Scientist: The target is the type II toxin-antitoxin system HicA family toxin from Pelistega suis.

Target sequence: MSTIEKLYERLRKIPPPKDFKFEQLITLLTHFGCSLHEQRGGSSHKYFIFNSSRYGIVRLDMAKPHPSSNLKPYQIKAALLFINKYGII

Starting nanobody: QVKLEESGGGSVQAGGSLRLSCAASGHISSFRAMGWFRQVPGKEREGVARIDLSSGFRWYADSVRDRFTISQDNAKNTVYLQMNSLKLEDTAIYYCTLSSRFGPGFPEEVDVWGQGTQVTVSS

Folding the sequences together gives this model.
Amino acid sequence: MSTIEKLYERLRKIPPPKDFKFEQLITLLTHFGCSLHEQRGGSSHKYFIFNSSRYGIVRLDMAKPHPSSNLKPYQIKAALLFINKYGII
Amino acid sequence: QVKLEESGGGSVQAGGSLRLSCAASGHISSFRAMGWFRQVPGKEREGVARIDLSSGFRWYADSVRDRFTISQDNAKNTVYLQMNSLKLEDTAIYYCTLSSRFGPGFPEEVDVWGQGTQVTVSS
Repeated sequence: MSTIEKLYERLRKIPPPKDFKFEQLITLLTHFGCSLHEQRGGSSHKYFIFNSSRYGIVRLDMAKPHPSSNLKPYQIKAALLFINKYGII
Repeated sequence: QVKLEESGGGSVQAGGSLRLSCAASGHISSFRAMGWFRQVPGKEREGVARIDLSSGFRWYADSVRDRFTISQDNAKNTVYLQMNSLKLEDTAIYYCTLSSRFGPGFPEEVDVWGQGTQVTVSS
């Protein structure tokens, strides 16, 4: 099983993993054609852009968690909803 | 141009298994994903399974996850769909597909369609 497959399977786990890193989400989403951008001012607030053939340009807003980079459960849920709605994976 | 040839469809009782094959004639190096859609009459074609030709990543629709397995033979430009524990709702025409983008699994993203092979599951 590839590293990307392992990341996707971990993201989908029920209950959600408590140690899924923001950087691992970047790796997963950029592999499938998303791009990562920063909000103005260089804050922890990021957003992912995807160009959907059916929906046009769509985005997922997300703040990098602190002090650890572990995603919160609601962030994992938001990422999965984004992936599924726009067929990213 | 690339052509896709499906085989392995047929009739089977619920709980049974079938294995679909799809061979591509021509060069597929410009494509990212090879896989399967299915269509129930009167409904939109829906993605079933696909494999990323560059990385080997495999995607499955939730309705078939854990029952279907996609695999590939790069030497022969061939993908297979092993369908186990078949249900009545799996009855459809199954189409082999090639696309230049791995996702989304929407029909308009497909670049090459096979002619389709009928799978019929009966009780």

Colleague: All structures and outcomes here are computed predictions, and no binding has been measured.

Scientist: Round one is F106S, numbering straight along each chain. In the binder's CDR3, F106 rests against the target's R54, Y55 and Y86. What happens with serine?

Colleague: The prediction is essentially unchanged, so the starting design remains the running best. S106 still lies against the target's R54 but gives up both tyrosines. The contacts don't explain why that costs so little.

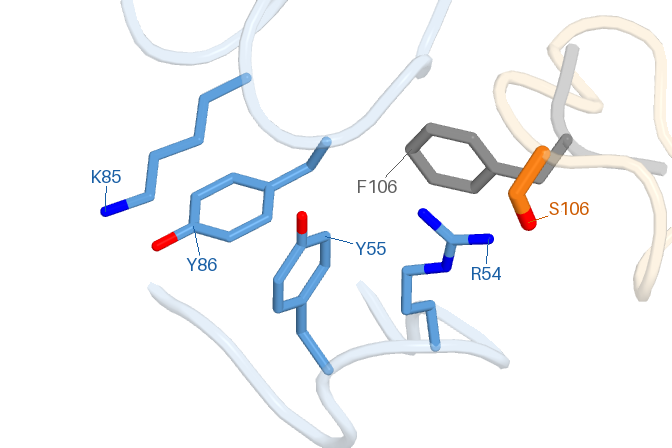
F106S beside target R54, Y55, K85 and Y86, with the old side chain gray, the new one orange and target residues blue. These views use one predicted model apiece and draw its polar contacts as dashes; the text follows the consensus of the predictions, so the two can differ.

Scientist: What about F106N, replacing the same ring with a small amide?

Colleague: That is a predicted loss. The variant has no reliable placement on the target, so its contacts can't tell us why asparagine fares worse than serine.

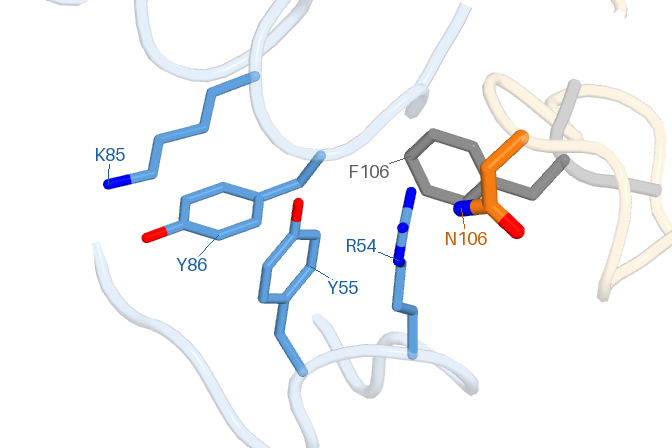
F106N with target residues R54, Y55, K85 and Y86.

Scientist: Next door in CDR3, G105 only grazes the target's G87. How does G105L do?

Colleague: It comes out as a predicted loss, with no dependable bound arrangement. Perhaps a branched, greasy side chain suits this spot poorly, but there are no contacts to check that against.

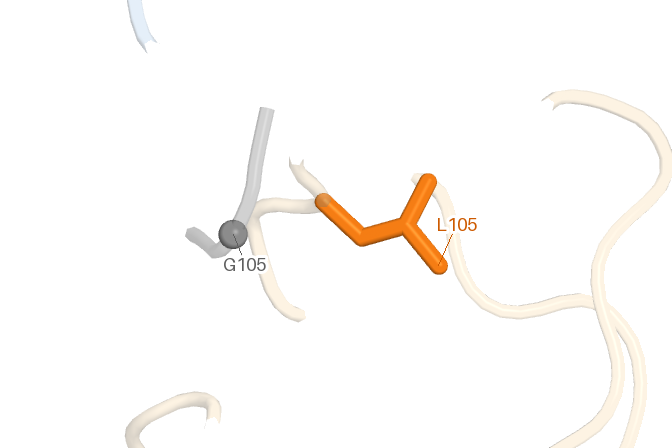
G105L, with no target residue near enough to be drawn.

Scientist: Round four is P107V. This CDR3 proline just brushes the target's R54.

Colleague: The prediction holds level, and proline stays. Valine brushes R54 too. Elsewhere, binder D52 gains a hydrogen bond to target H31, and binder P104 settles against target F50. The binder loses the salt bridges from its E44 to R54 and its D62 to R12, plus the hydrogen bond from its R50 to the target's I89 backbone. These changes may roughly cancel.

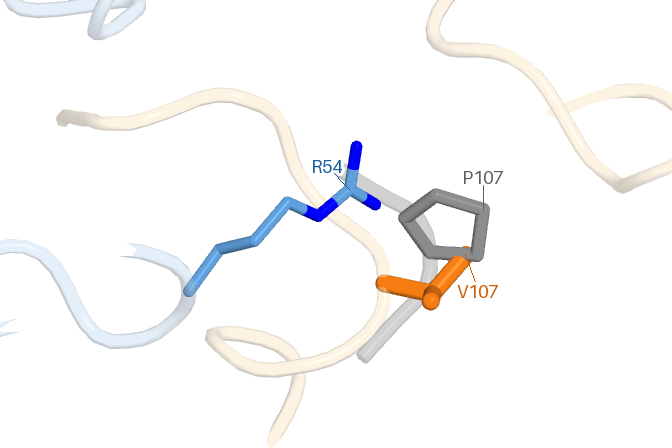
P107V next to the target's R54.

Scientist: In CDR2, F57 nestles among the target's I4, E5, Y8, F32 and I89. What does F57K do?

Colleague: It brings a large predicted loss, and the binder can no longer be placed with confidence. That patch is mostly hydrophobic and largely helical. Lysine probably fails to replace the ring's broad nonpolar surface, and burying its charge would be costly even with the target's E5 nearby.

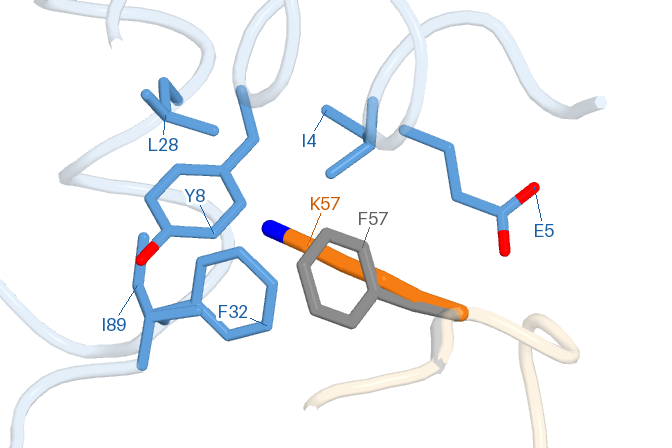
F57K laid onto the earlier design's pose, with target I4, E5, Y8, L28, F32 and I89.

Scientist: Round six is F106L, keeping a hydrophobic side chain where the ring meets target R54, Y55 and Y86. How does it fare?

Colleague: A loss is predicted. L106 keeps only the contact with R54, and the salt bridge between binder R65 and target E9 disappears. Hydrophobicity alone seems insufficient to engage the tyrosines, though losing them can't be the whole explanation, since serine loses them too.

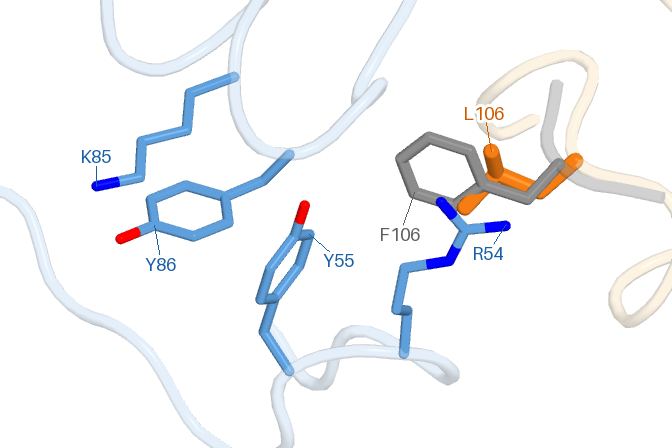
F106L among target residues R54, Y55, K85 and Y86.

Scientist: And G105R, putting arginine at the glycine that skims the target's G87?

Colleague: There is no appreciable predicted change, so it isn't kept. R105 hydrogen bonds to the target's N84 side chain and to the backbone of N84 and I89, and it leans on N84 and G87. Meanwhile, binder F106 loses target Y86, which may offset those additions. Since arginine is tolerated, size alone is unlikely to explain the loss with leucine here.

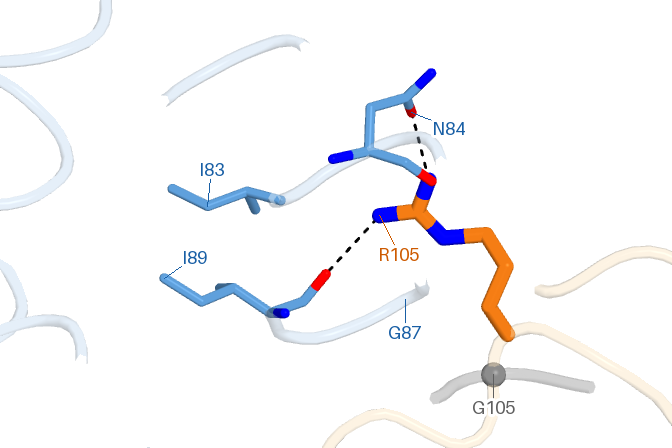
G105R with the target's I83, N84, G87 and I89.

Scientist: F57L puts a smaller hydrophobe in place of the CDR2 ring that touches target I4, E5, Y8, F32 and I89. What follows?

Colleague: A predicted loss. Of that patch, L57 reaches only I4. Leucine does less harm than lysine, which suggests that nonpolar character helps, but that spanning the patch takes something as broad as the aromatic ring.

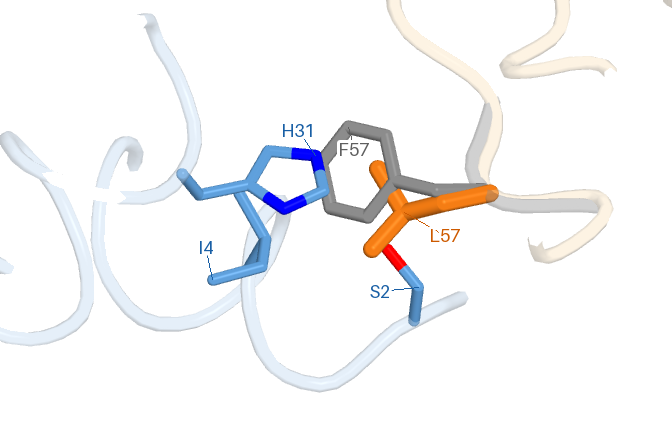
F57L with the old binder laid onto the new pose, showing target S2, I4 and H31.

Scientist: Round nine is P104L, at a CDR3 proline in glancing contact with the target's G87.

Colleague: It is a predicted tie, and the starting design is still the running best. Leucine makes the same faint contact, while binder F106 slips off target Y86. The larger side chain apparently finds nothing useful to hold.

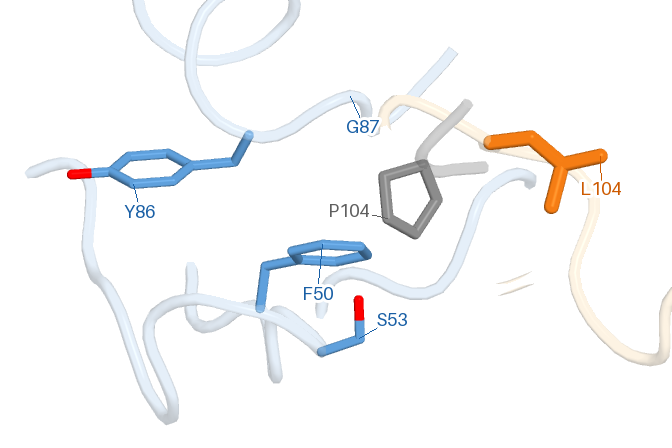
P104L alongside target F50, S53, Y86 and G87.

Scientist: E109, also in CDR3, lies against the target's S53 and hydrogen bonds to it. What does reversing the charge with E109K do?

Colleague: The result is a predicted loss, without a trustworthy model of the complex. Lysine's side chain cannot accept a hydrogen bond from serine, and its positive charge may be unwelcome on a target loop that also carries R54.

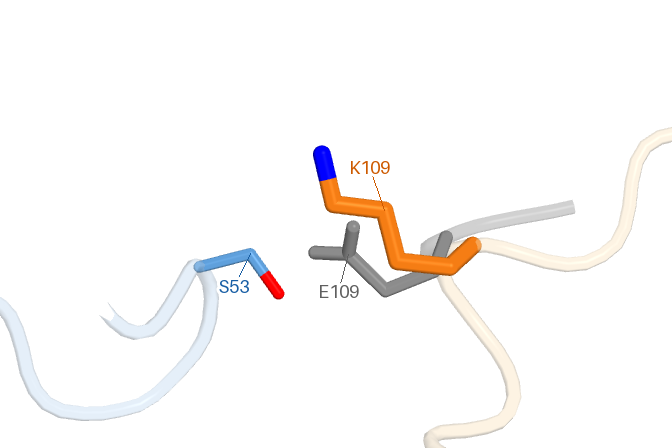
E109K near the target's S53.

Scientist: E109D keeps the charge facing target S53 but shortens the side chain by one carbon. How does that compare?

Colleague: It gives a predicted gain, and the E109D design becomes the running best. D109 retains the hydrogen bond to S53, though it no longer presses against that residue. The shorter acid may make the same bond with less flexibility to give up, but the contacts alone don't establish that.

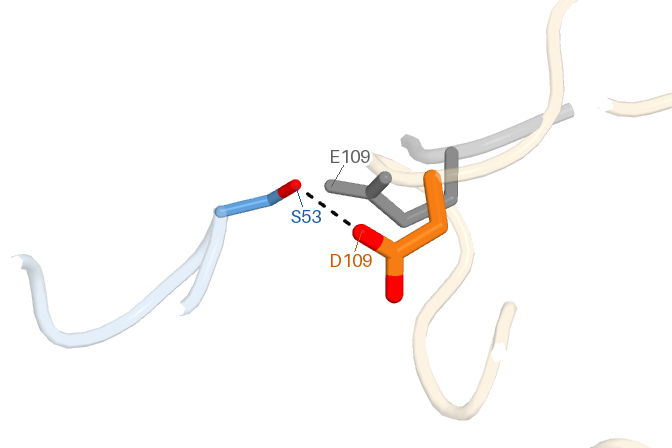
E109D near the target's S53.

Scientist: With E109D in place, round twelve repeats F106S. The ring still sits on target R54, Y55 and Y86.

Colleague: This time it is a predicted loss. S106 scarcely reaches R54, and binder R65 loses its salt bridge to target E9, as happens with F106L. The ring may help seat the wider interface. A mutation tolerated in one design can carry a cost in a nearly identical one.

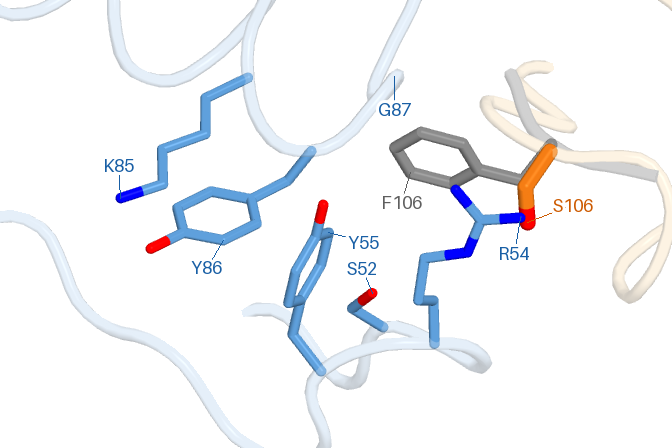
F106S with target S52, R54, Y55, K85, Y86 and G87.

Scientist: F57K also comes up on this background, again replacing the ring amid target I4, E5, Y8, F32 and I89. What is the outcome?

Colleague: Once more the predicted loss is large, and no credible binding position emerges. Seeing it in both designs strengthens the inference that this patch favors a nonpolar ring over a charged chain.

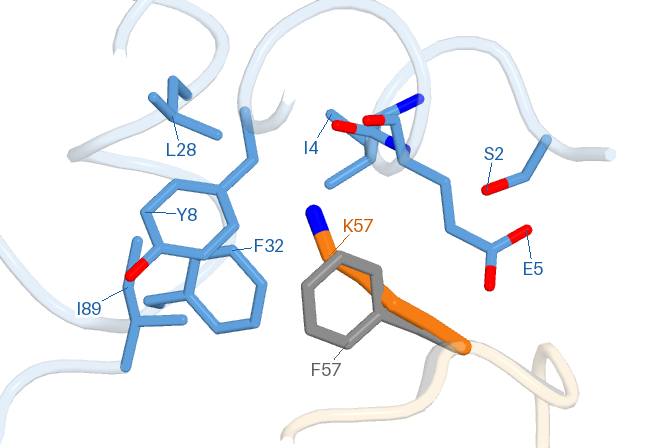
F57K superposed on the earlier design's pose, amid target S2, I4, E5, Y8, L28, F32 and I89.

Scientist: F106E puts an acid where the ring contacts the target's R54 and two tyrosines. How does that go?

Colleague: It produces a large predicted loss, leaving the binder's placement uncertain. A nearby arginine doesn't guarantee a useful salt bridge. Phenylalanine can lie against arginine's flat, charged group and aromatic neighbors alike, whereas glutamate would probably pay heavily to shed water there.

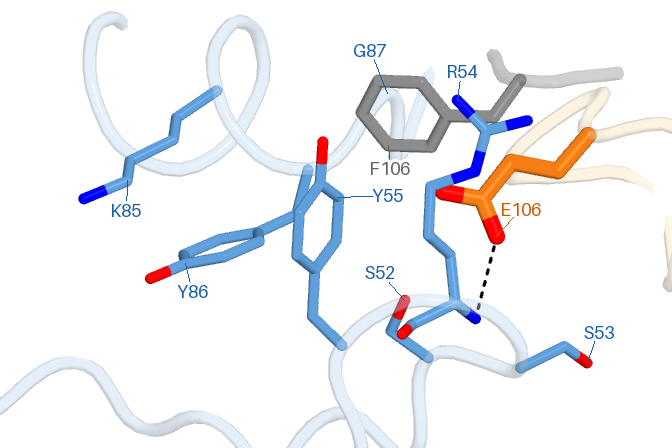
F106E with target S52, S53, R54, Y55, K85, Y86 and G87.

Scientist: Round fifteen is R101D. In the running best, this CDR3 arginine rests on the target's F50 and hydrogen bonds to its N51 backbone.

Colleague: The prediction shows a loss, so arginine stays. D101 makes no lasting contact with the target. Aspartate is probably too short to reach that strand, and it cannot donate a hydrogen bond to a backbone carbonyl as arginine can.

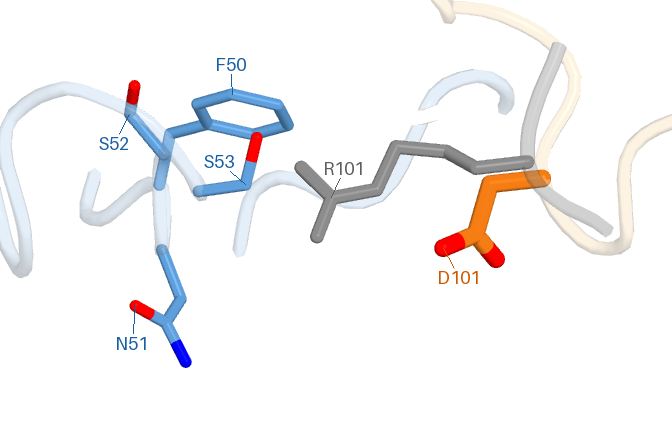
R101D facing target F50, N51, S52 and S53.

Scientist: G103 in CDR3 lightly touches the target's last residues, G87, I88 and I89. What about G103S?

Colleague: That earns a predicted gain and joins E109D in the running best. Serine itself only skims target F50, G87 and I88, but its neighbors pick up contacts: binder P104 with target I89, binder F106 with G87, and binder E108 with R54. The binder's E44 loses its salt bridge to R54, and its R50 loses the bond to the I89 backbone. The benefit may be indirect, with serine restricting a flexible loop to a better-fitting shape.

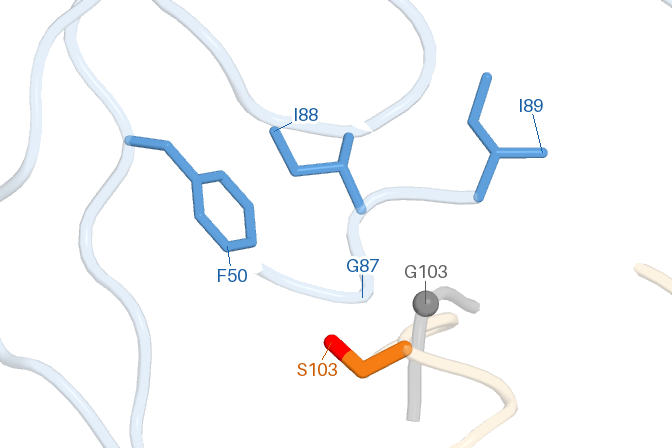
G103S beside the target's F50, G87, I88 and I89.

Scientist: Then comes F102P, exchanging a CDR3 ring that lies on the target's F32 for proline.

Colleague: A gain is predicted, and F102P is carried forward with G103S and E109D. P102 still meets target F32, and binder S103 now does too. Binder E44 regains its salt bridge to R54, and binder R101 adds a hydrogen bond to target S53. Lost are the hydrogen bonds from binder R32 and W59 to the target backbone at H31 and I89, respectively, and binder P104's contact with I89. Proline plausibly stiffens the loop while supplying enough nonpolar surface, though it is seen only alongside S103 and D109.

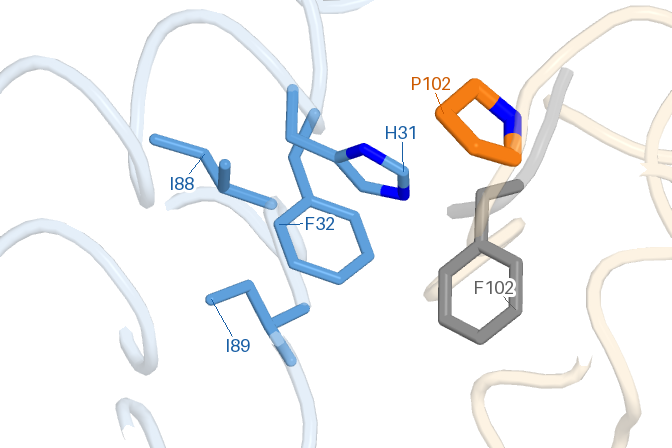
F102P with target H31, F32, I88 and I89.

Scientist: E108 in CDR3 lies along target S53 and R54, forming a salt bridge with the arginine. What does E108D do?

Colleague: It leaves the prediction about where it is, so the running best keeps glutamate. D108 drops the contact with S53 but still lies against R54 and pairs with its charge. Preserving that pairing may matter more than side-chain length.

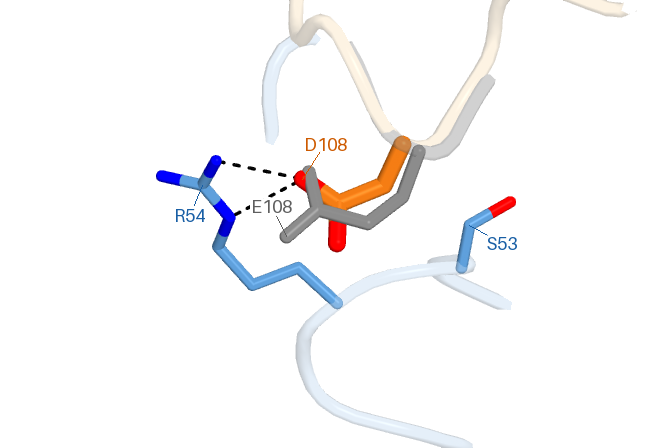
E108D next to target S53 and R54.

Scientist: Round nineteen is F106D. The ring now contacts the target's R54, Y55, Y86 and G87.

Colleague: The predicted loss is large. D106 hardly meets target S53 and R54. Binder R32 and S103 gain hydrogen bonds to the target backbone at H31 and I88, respectively, but binder E44 and D62 lose their salt bridges, and binder W59 comes off target I89. As with glutamate, an acid seems a poor match for this partly aromatic surface.

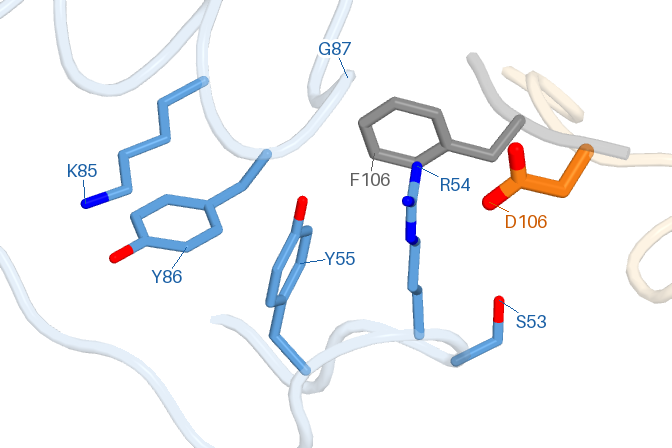
F106D among target S53, R54, Y55, K85, Y86 and G87.

Scientist: Which design comes out best overall?

Colleague: F102P/G103S/E109D, a large predicted gain over the start, with a confidently modelled interface.

Its sequence is: QVKLEESGGGSVQAGGSLRLSCAASGHISSFRAMGWFRQVPGKEREGVARIDLSSGFRWYADSVRDRFTISQDNAKNTVYLQMNSLKLEDTAIYYCTLSSRPSPGFPEDVDVWGQGTQVTVSS

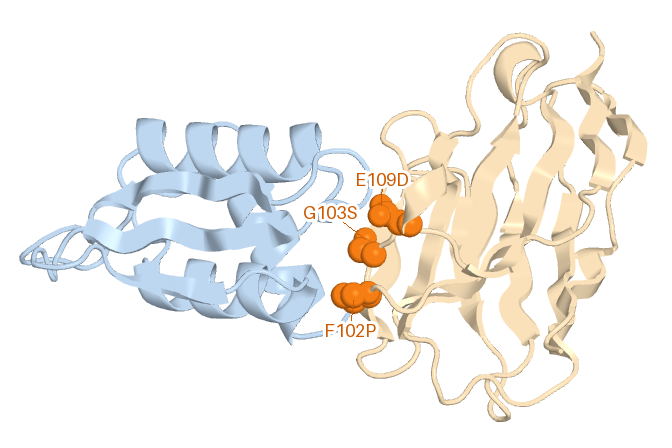
The whole final complex, with the target pale blue, the binder pale orange and the side chains changed by F102P/G103S/E109D as orange spheres.

Scientist: So what does this target want from a binder?

Colleague: The predictions favor two aromatic anchors. Binder F57 covers the target's I4, E5, Y8, F32 and I89, while binder F106 lies against its R54, Y55, Y86 and G87. Along the target's stretch from N51 to R54, they favor a long hydrogen bond donor at binder position 101, either acid at 108 and the shorter acid at 109. Proline at 102 and serine at 103 sit against target F32 and may help shape CDR3. Salt bridges from framework E44, D62 and R65 add to the interface, though those from E44 and D62 can vanish without a net predicted loss.

On the binder, the predictions argue most strongly against lysine at 57 and acids at 106. They also disfavor leucine at either anchor or at 105, aspartate at 101 and lysine at 109. Small polar residues at 106 break even at best, so the predictions favor keeping both rings and adjusting the CDR3 loop around F106.